# Nanobody mutations against a Panagrolaimus tautomerase-like protein

The target is a tautomerase cis-CaaD-like domain-containing protein from Panagrolaimus.

Target sequence: MPTHYIYHTPGQFTTEDKKGLTESITKIYTNPLGPNLPAFYVVILFVPIDEEDFFVGGKNTKNFVRICVTHIARSFETHEIAKRFLEIYENALAPFIKEKGFDWEVDIEQIDRNLCRVNALALPLSNSDAEKEWVRLNKPVQY

Starting nanobody, numbered sequentially along its chain: QVQLQESGGGLVQPGGSLRLSCAASGTSSSLYIMGWYRQAPGKERELVASIDVFAGTKYAESVEGRFTISRDNVKNTLYLQMNSLKPEDTAMYYCRDLYHGSWGQGTQVTVSS

The two are predicted to dock like this:
């Protein structure tokens, strides 16, 4: 959490593209002066789907990227804040997707933080001492 | 291109209040992670307060409880409400886009008896 499922066709992203996408996404959530989530909260899964199994509008495609995101440790207070976040998110990923001429779709699902366990531990409250320690150690520890 | 313009500084007596504003122009995404910094004469710029896209806020210990950062995403404007001002709060105050690193021009706050 935030967890990213990035559905794409094989060959659509090089190893370098995947590293760039991962760095750009992780930076959004881990800025020490911003959200400052523990880096290990950011999970990114590239899921290749063969063209014969990938349909948009009833047609196969090699030019579409579908991104499903879940948020747990943070949530949006207002629709306006969420809209601003999506603009920033899309701008950060545009060099790897939009600027390559791919179509794409991104959505964010909010999950109840009380229904999340990390190494069998409950999530610390946002900006608590425990969360800060998890940032510093980049791993979950008892608290 | 992001342009940041601060306003609202001035001369105020100890114990007084000021509200700083920072207007952003040139992009709709500039107010993602924003902060106020200050620089007193002969000192380095220091972070005073920040606000992230989730409305999470952080404050320097020296201003916590006295200063409040806020944001109006419709107006693309960042605010710093400064209460119970002290002479040591005297500084040039800067707005910063913490994601891209862009700085405003600054607005002077002077607290003197």
């Amino acid at each position: 959490m935030p967890t990213h499922y990035i559905y794409h066709t094989p060959g659509q992203f090089t190893t370098e593209d995947k590293k760039g996408l991962t760095e750009s996404i992780t930076k959004i959530y881990t800025n020490p002066l911003g959200p400052n989530l523990p880096a290990f909260y950011v999970v990114i899964l590239f899921v290749p789907i063969d063209e014969e199994d990938f349909f948009v509008g009833g047609k196969n495609t090699k030019n579409f990227v579908r991104i499903c995101v879940t948020h747990i440790a943070r949530s949006f207070e207002t629709h306006e804040i969420a809209k601003r976040f999506l603009e920033i998110y899309e701008n950060a990923l545009a060099p790897f997707i939009k600027e390559k001429g791919f179509d794409w779709e991104v959505d964010i699902e909010q999950i109840d933080r009380n229904l999340c366990r990390v190494n069998a531990l409950a999530l610390p409250l946002s900006n608590s001492d425990a969360e800060k320690e998890w940032v510093r150690l980049n791993k979950p520890v008892q608290y | 291109q992001v342009q940041l313009q601060e306003s609202g500084g001035g001369l105020v007596q100890p114990g007084g209040s000021l509200r700083l504003s920072c207007a952003a122009s040139g992009t709709s995404s500039s107010l993602y992670i924003m902060g106020w910094y200050r620089q007193a004469p002969g000192k380095e710029r220091e972070l005073v307060a920040s606000i992230d896209v989730f409305a999470g806020t952080k404050y320097a210990e020296s201003v916590e409880g006295r200063f409040t950062i806020s944001r109006d995403n419709v107006k693309n404007t960042l605010y710093l409400q400064m209460n119970s001002l002290k002479p040591e709060d005297t500084a040039m105050y800067y707005c910063r886009d913490l994601y891209h690193g862009s700085w405003g021009q600054g607005t002077q706050v002077t607290v003197s008896s």

All structures and binding changes here are computed predictions, and none has been checked by experiment.

## 1. What does S28E/D52T do?

It is predicted to diminish binding, so the starting design remains the baseline. There, the binder's Ser28 backbone hydrogen-bonds to target Arg84, and its Asp52 rests against the target loop at Gly34 and Pro35. The variant cannot be placed reliably, so contacts do not reveal which mutation is responsible.

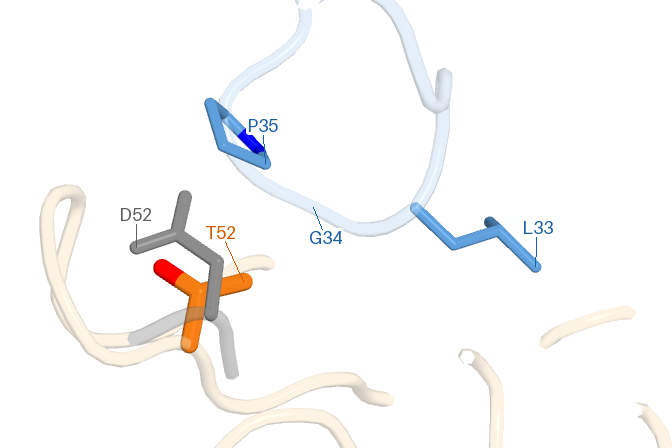
D52T beside target Leu33, Gly34 and Pro35, with the old side chain gray, the new one orange and target residues blue. In every panel, a dashed line is a polar contact in that particular model; a bond that most other predictions lack is treated as absent in the text.

## 2. How does S28Q/I33N fare?

Predicted affinity is about the same, and the baseline stays. Gln28 loses the hydrogen bond to target Arg84, and polar Asn33 only grazes the target loop where Ile33 met Asn31, Gly34 and Pro35. Binder Val53 and Tyr99 gain contacts with target Ile88 and Ile28, respectively, which may compensate.

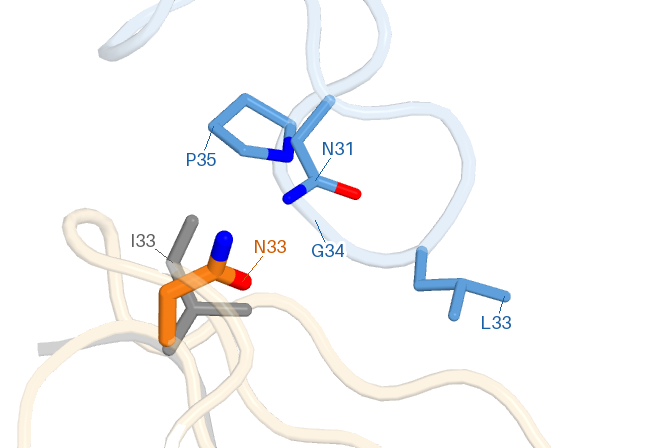
I33N beside target Asn31, Leu33, Gly34 and Pro35.

## 3. What happens with Y32A/F54A?

Predicted affinity is lower, and the pair is dropped. Binder Tyr32 hydrogen-bonds to the target's Ile28 backbone and lies against Ile28, Phe85 and Ile88. Binder Phe54 nestles among target Pro35, His71, Arg74, Phe76 and Phe85. The variant has no dependable placement, but removing both rings probably sacrifices much buried surface.

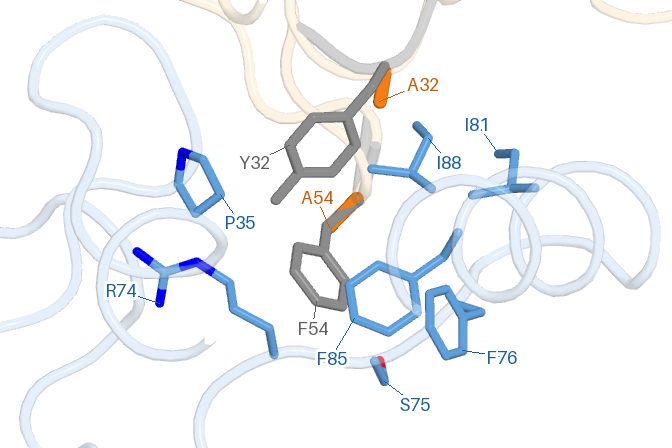
Y32A/F54A overlaid on the baseline pose, near target Pro35, Phe76, Phe85 and Ile88.

## 4. What is the effect of S29V?

This mutation is predicted to diminish binding and is not kept. Binder Ser29 only brushes target Arg84, Ile88 and Asn91, and the variant's position on the target is uncertain. Such light contacts do not explain the loss.

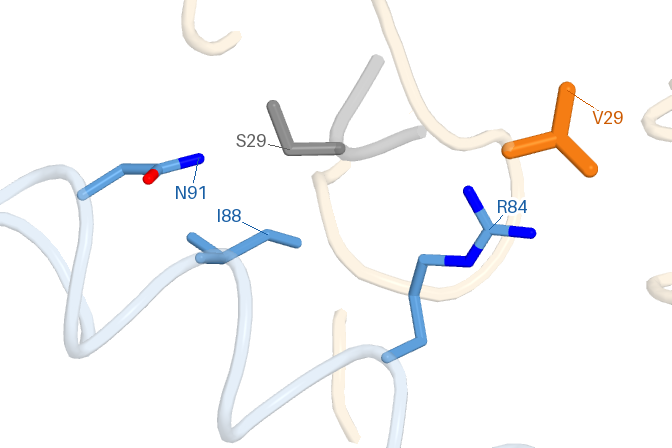
S29V overlaid on the baseline pose, near target Arg84, Ile88 and Asn91.

## 5. What does V53I do?

It is predicted to boost binding and enters the baseline. Val53 touched target Phe85, whereas Ile53 also reaches Ile81 and Arg84 on the same helix. The extra carbon plausibly fills spare room on this largely hydrophobic surface. In the binder's framework, Arg71 gains a salt bridge to target Glu77, and Asn73 meets target Ile81.

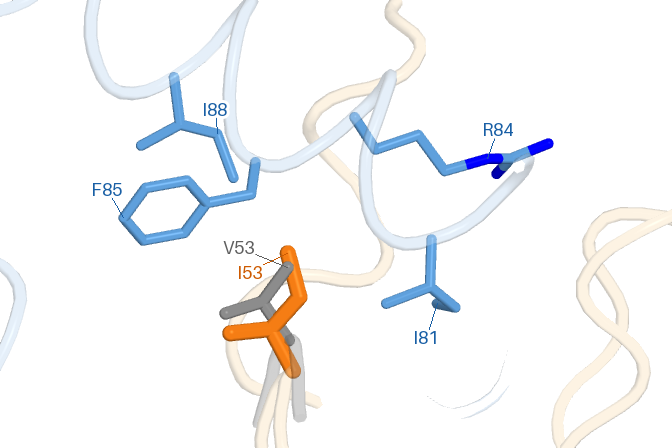
V53I beside target Ile81, Arg84, Phe85 and Ile88.

## 6. How does L98I/Y99W fare?

Predicted affinity is higher, and both CDR3 mutations carry forward. Ile98 sits against target Leu33 as Leu98 did. Where Tyr99 only skimmed target Ile88, Trp99 lies against Lys27, Ile28 and Ile88. Its broader ring may explain the gain, although it is not tested alone. Binder Tyr32 gains contact with target Phe85, while binder Ser28 and Phe54 lose their links to target Glu87 and Tyr29.

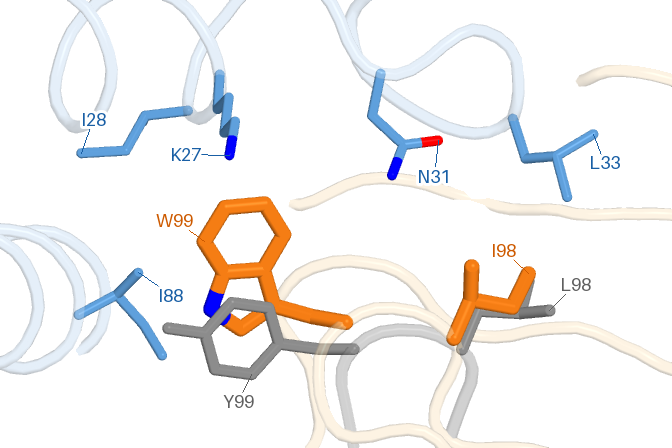
L98I/Y99W beside target Lys27, Ile28, Leu33 and Ile88.

## 7. What happens with D52T alone?

Predicted affinity is far lower, so the binder keeps Asp52. Aspartate touches target Gly34 and Pro35, but threonine reaches only Gly34. Binder Ile33 also trades target Pro35 for Leu33, and binder Lys58 loses its hydrogen bond to the Gly34 backbone. The branched side chain may upset how this target loop is seated.

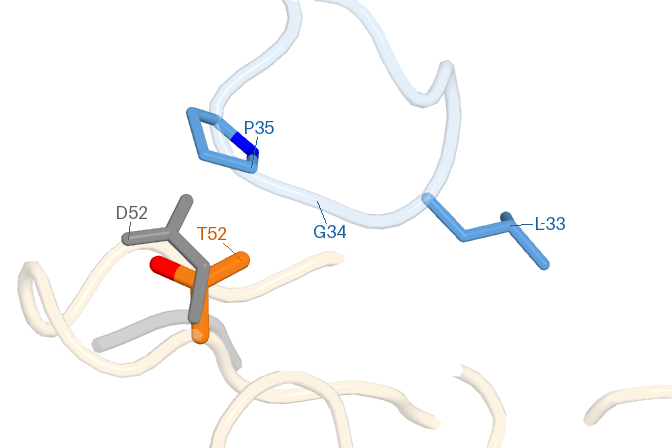
D52T beside target Leu33, Gly34 and Pro35.

## 8. What comes of Y32L/F54L?

The pair is predicted to diminish binding sharply and is discarded, with no trustworthy model of the complex. Leucine is hydrophobic, but it cannot reproduce Tyr32's hydroxyl bond to target Ile28 or Phe54's flat face near target Phe76 and Phe85. Hydrophobicity alone seems insufficient at one or both positions.

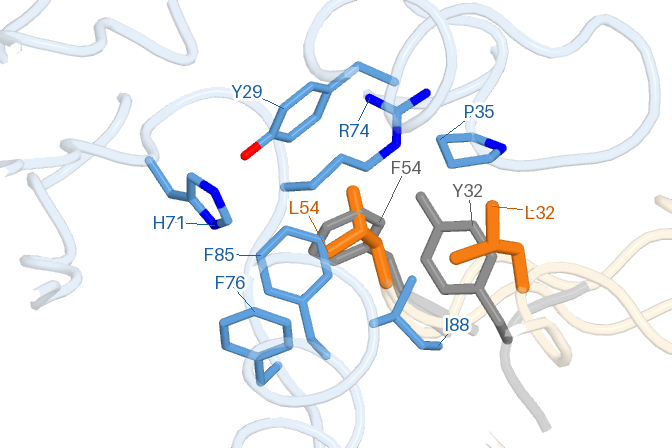
Y32L/F54L near target Pro35, His71, Phe76, Phe85 and Ile88.

## 9. What does Y32R/I53T do?

Predicted affinity is much lower, leaving the baseline unchanged. Binder Tyr32 and Ile53 both cover target Phe85 and nearby isoleucines. The variant finds no reliable pose, perhaps because a charge and a small polar side chain are costly to bury on that nonpolar patch.

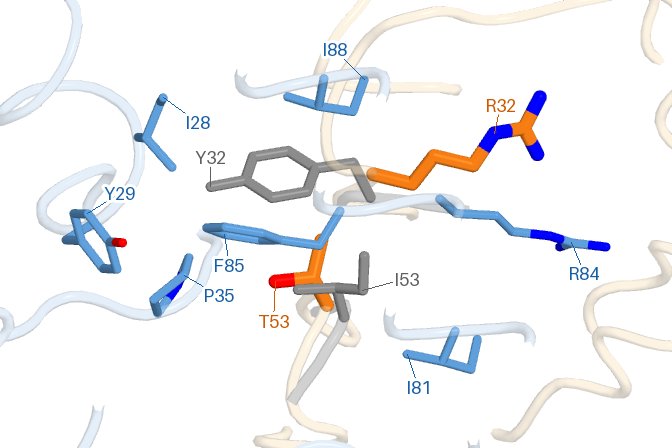
Y32R/I53T overlaid on the baseline pose, near target Ile28, Ile81, Phe85 and Ile88.

## 10. What is the effect of F54W/H100Y?

Together they are predicted to boost binding, and both join the baseline. Trp54 occupies Phe54's pocket, adding target Tyr29 while losing Ser75. His100 hardly reached target Ile88, but Tyr100 presses against it and hydrogen-bonds to Asn91. Either larger ring may improve the fit. Binder Tyr32 also gains target Pro35, although binder Ala55 and Arg71 let go of target Glu77.

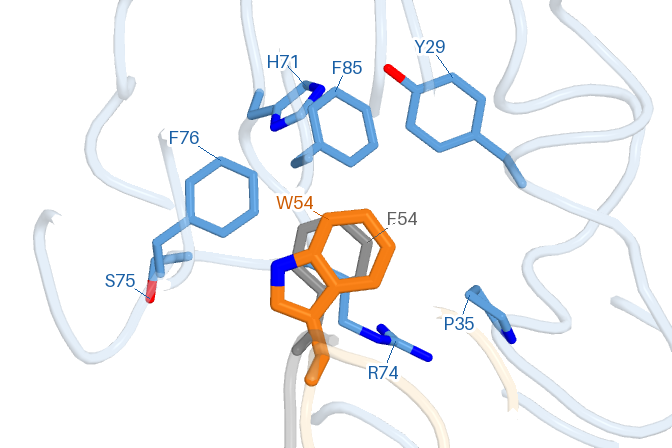
F54W among target Tyr29, Pro35, His71, Arg74, Phe76 and Phe85.

## 11. How does S50T/I53W fare?

This variant is predicted to diminish binding greatly and is set aside. Thr50 keeps Ser50's hydrogen bond to the target's Leu33 backbone but loses the close packing there. Trp53 holds target Phe85 but leaves Ile81 and Arg84 for Tyr29 and Pro35. Binder Tyr32, Trp54 and Lys58 lose target Pro35, Phe85 and Leu33, respectively. Trp53 may crowd its aromatic neighbors, though S50T could contribute too.

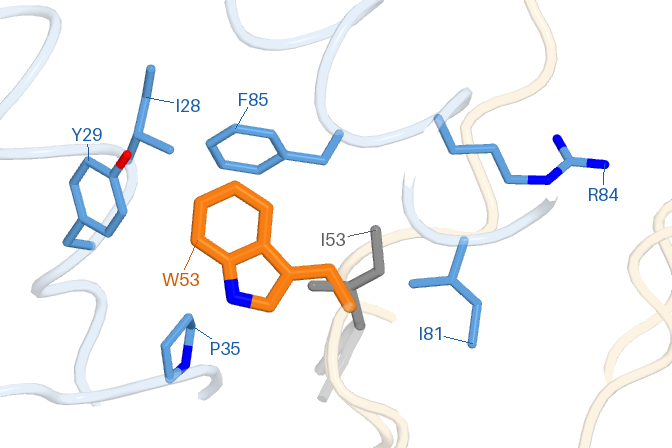
I53W near target Tyr29, Pro35, Ile81, Arg84 and Phe85.

## 12. What happens with S50P/I98R?

Predicted affinity is far lower, and neither mutation is retained. Binder Ser50 and Ile98 both hold target Leu33. The variant's contacts are uncertain, but proline lacks serine's hydrogen-bonding hydroxyl, and arginine would put a charge beside a hydrophobic side chain. Either could loosen that hold.

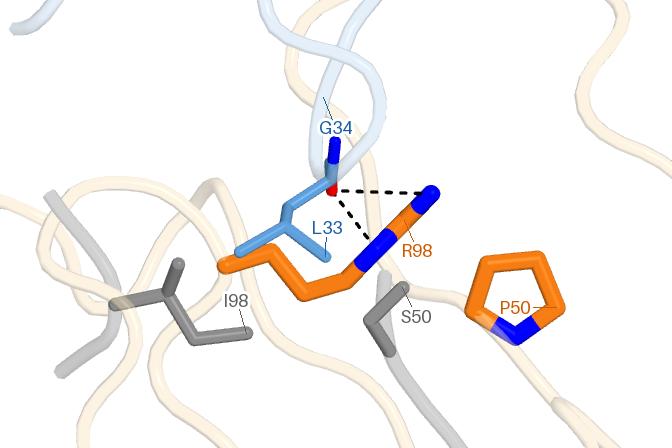
S50P/I98R near target Leu33 and Gly34.

## 13. What does L31Y do?

Predicted affinity is essentially unchanged, so the binder keeps Leu31. Tyrosine lies against target Arg84, which leucine only brushed, but the added contact brings no evident benefit.

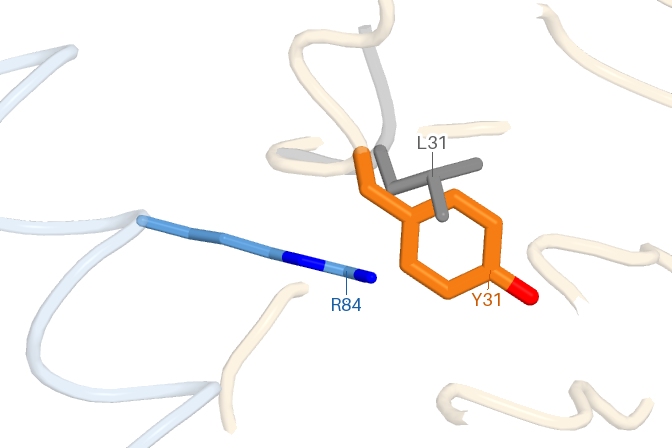
L31Y beside target Arg84.

## 14. What comes of I33M/I98P?

These mutations are predicted to diminish binding severely, and the baseline stands. Binder Ile33 meets target Asn31, Gly34 and Pro35, while binder Ile98 meets Leu33 in the same target loop. No dependable pose emerges for the variant. Proline may distort CDR3, or the longer methionine may fit the loop poorly.

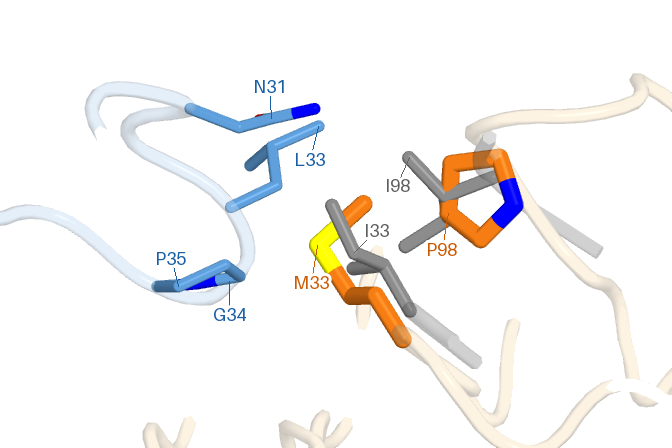
I33M/I98P near target Asn31, Leu33, Gly34 and Pro35.

## 15. How does A55Y/G56D fare?

Predicted affinity is higher, and both mutations are kept. Ala55 had no consistent contact, whereas Tyr55 leans on target Glu77 and hydrogen-bonds to it. Gly56 only grazed target Asn127, but Asp56 rests against it, hydrogen-bonds to it and forms a salt bridge with target Arg74. These polar pairings may outweigh binder Lys58 losing target Leu33 and binder Arg71 nearing the like-charged target Arg84.

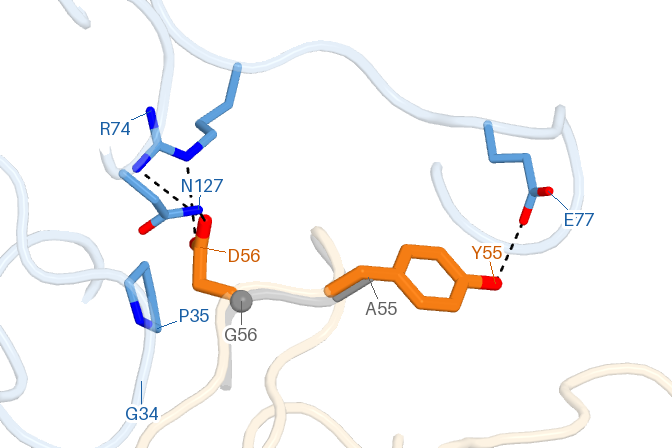
A55Y/G56D beside target Arg74, Glu77 and Asn127.

## Which design comes out best?

The best design carries V53I/F54W/A55Y/G56D/L98I/Y99W/H100Y. Its predicted affinity is far higher than the starting nanobody's, and its interface is modelled with confidence.

Final sequence: QVQLQESGGGLVQPGGSLRLSCAASGTSSSLYIMGWYRQAPGKERELVASIDIWYDTKYAESVEGRFTISRDNVKNTLYLQMNSLKPEDTAMYYCRDIWYGSWGQGTQVTVSS

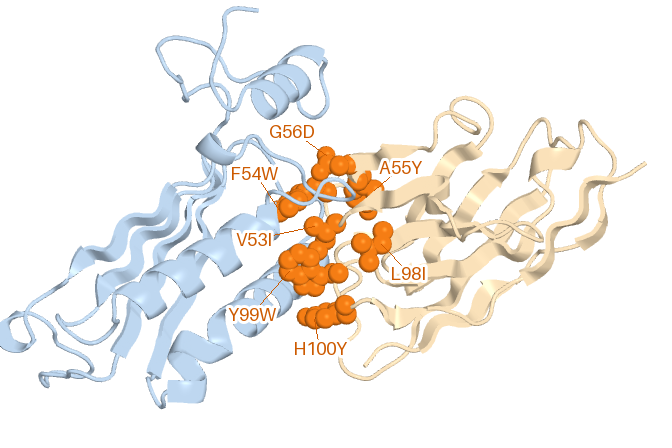
The final complex, with the target pale blue, the binder pale orange and mutated side chains as orange spheres.

## What does this target want from a binder?

The predictions favor an aromatic core around target Pro35 and Phe85, built from binder Tyr32, which also bonds to the target's Ile28 backbone, and a large ring such as Trp54. Beside them, position 53 suits a medium hydrophobic side chain, and Ile53 is the only gain shown by a single mutation. The target loop from Leu33 to Pro35 is best held by the binder's small polar Ser50 and Asp52 and aliphatic Ile33 and Ile98.

Around this core, paired mutations favor binder Trp99 and Tyr100 near target Ile88, a hydrogen-bonding Tyr55 facing target Glu77, and an acidic Asp56 facing target Arg74.

The predictions disfavor Thr52 and Val29 in the binder. On the weaker evidence of pairs, they also argue against losing the rings at 32 and 54, arginine at 32 or 98, a polar or very bulky residue at 53, and proline at 50 or 98.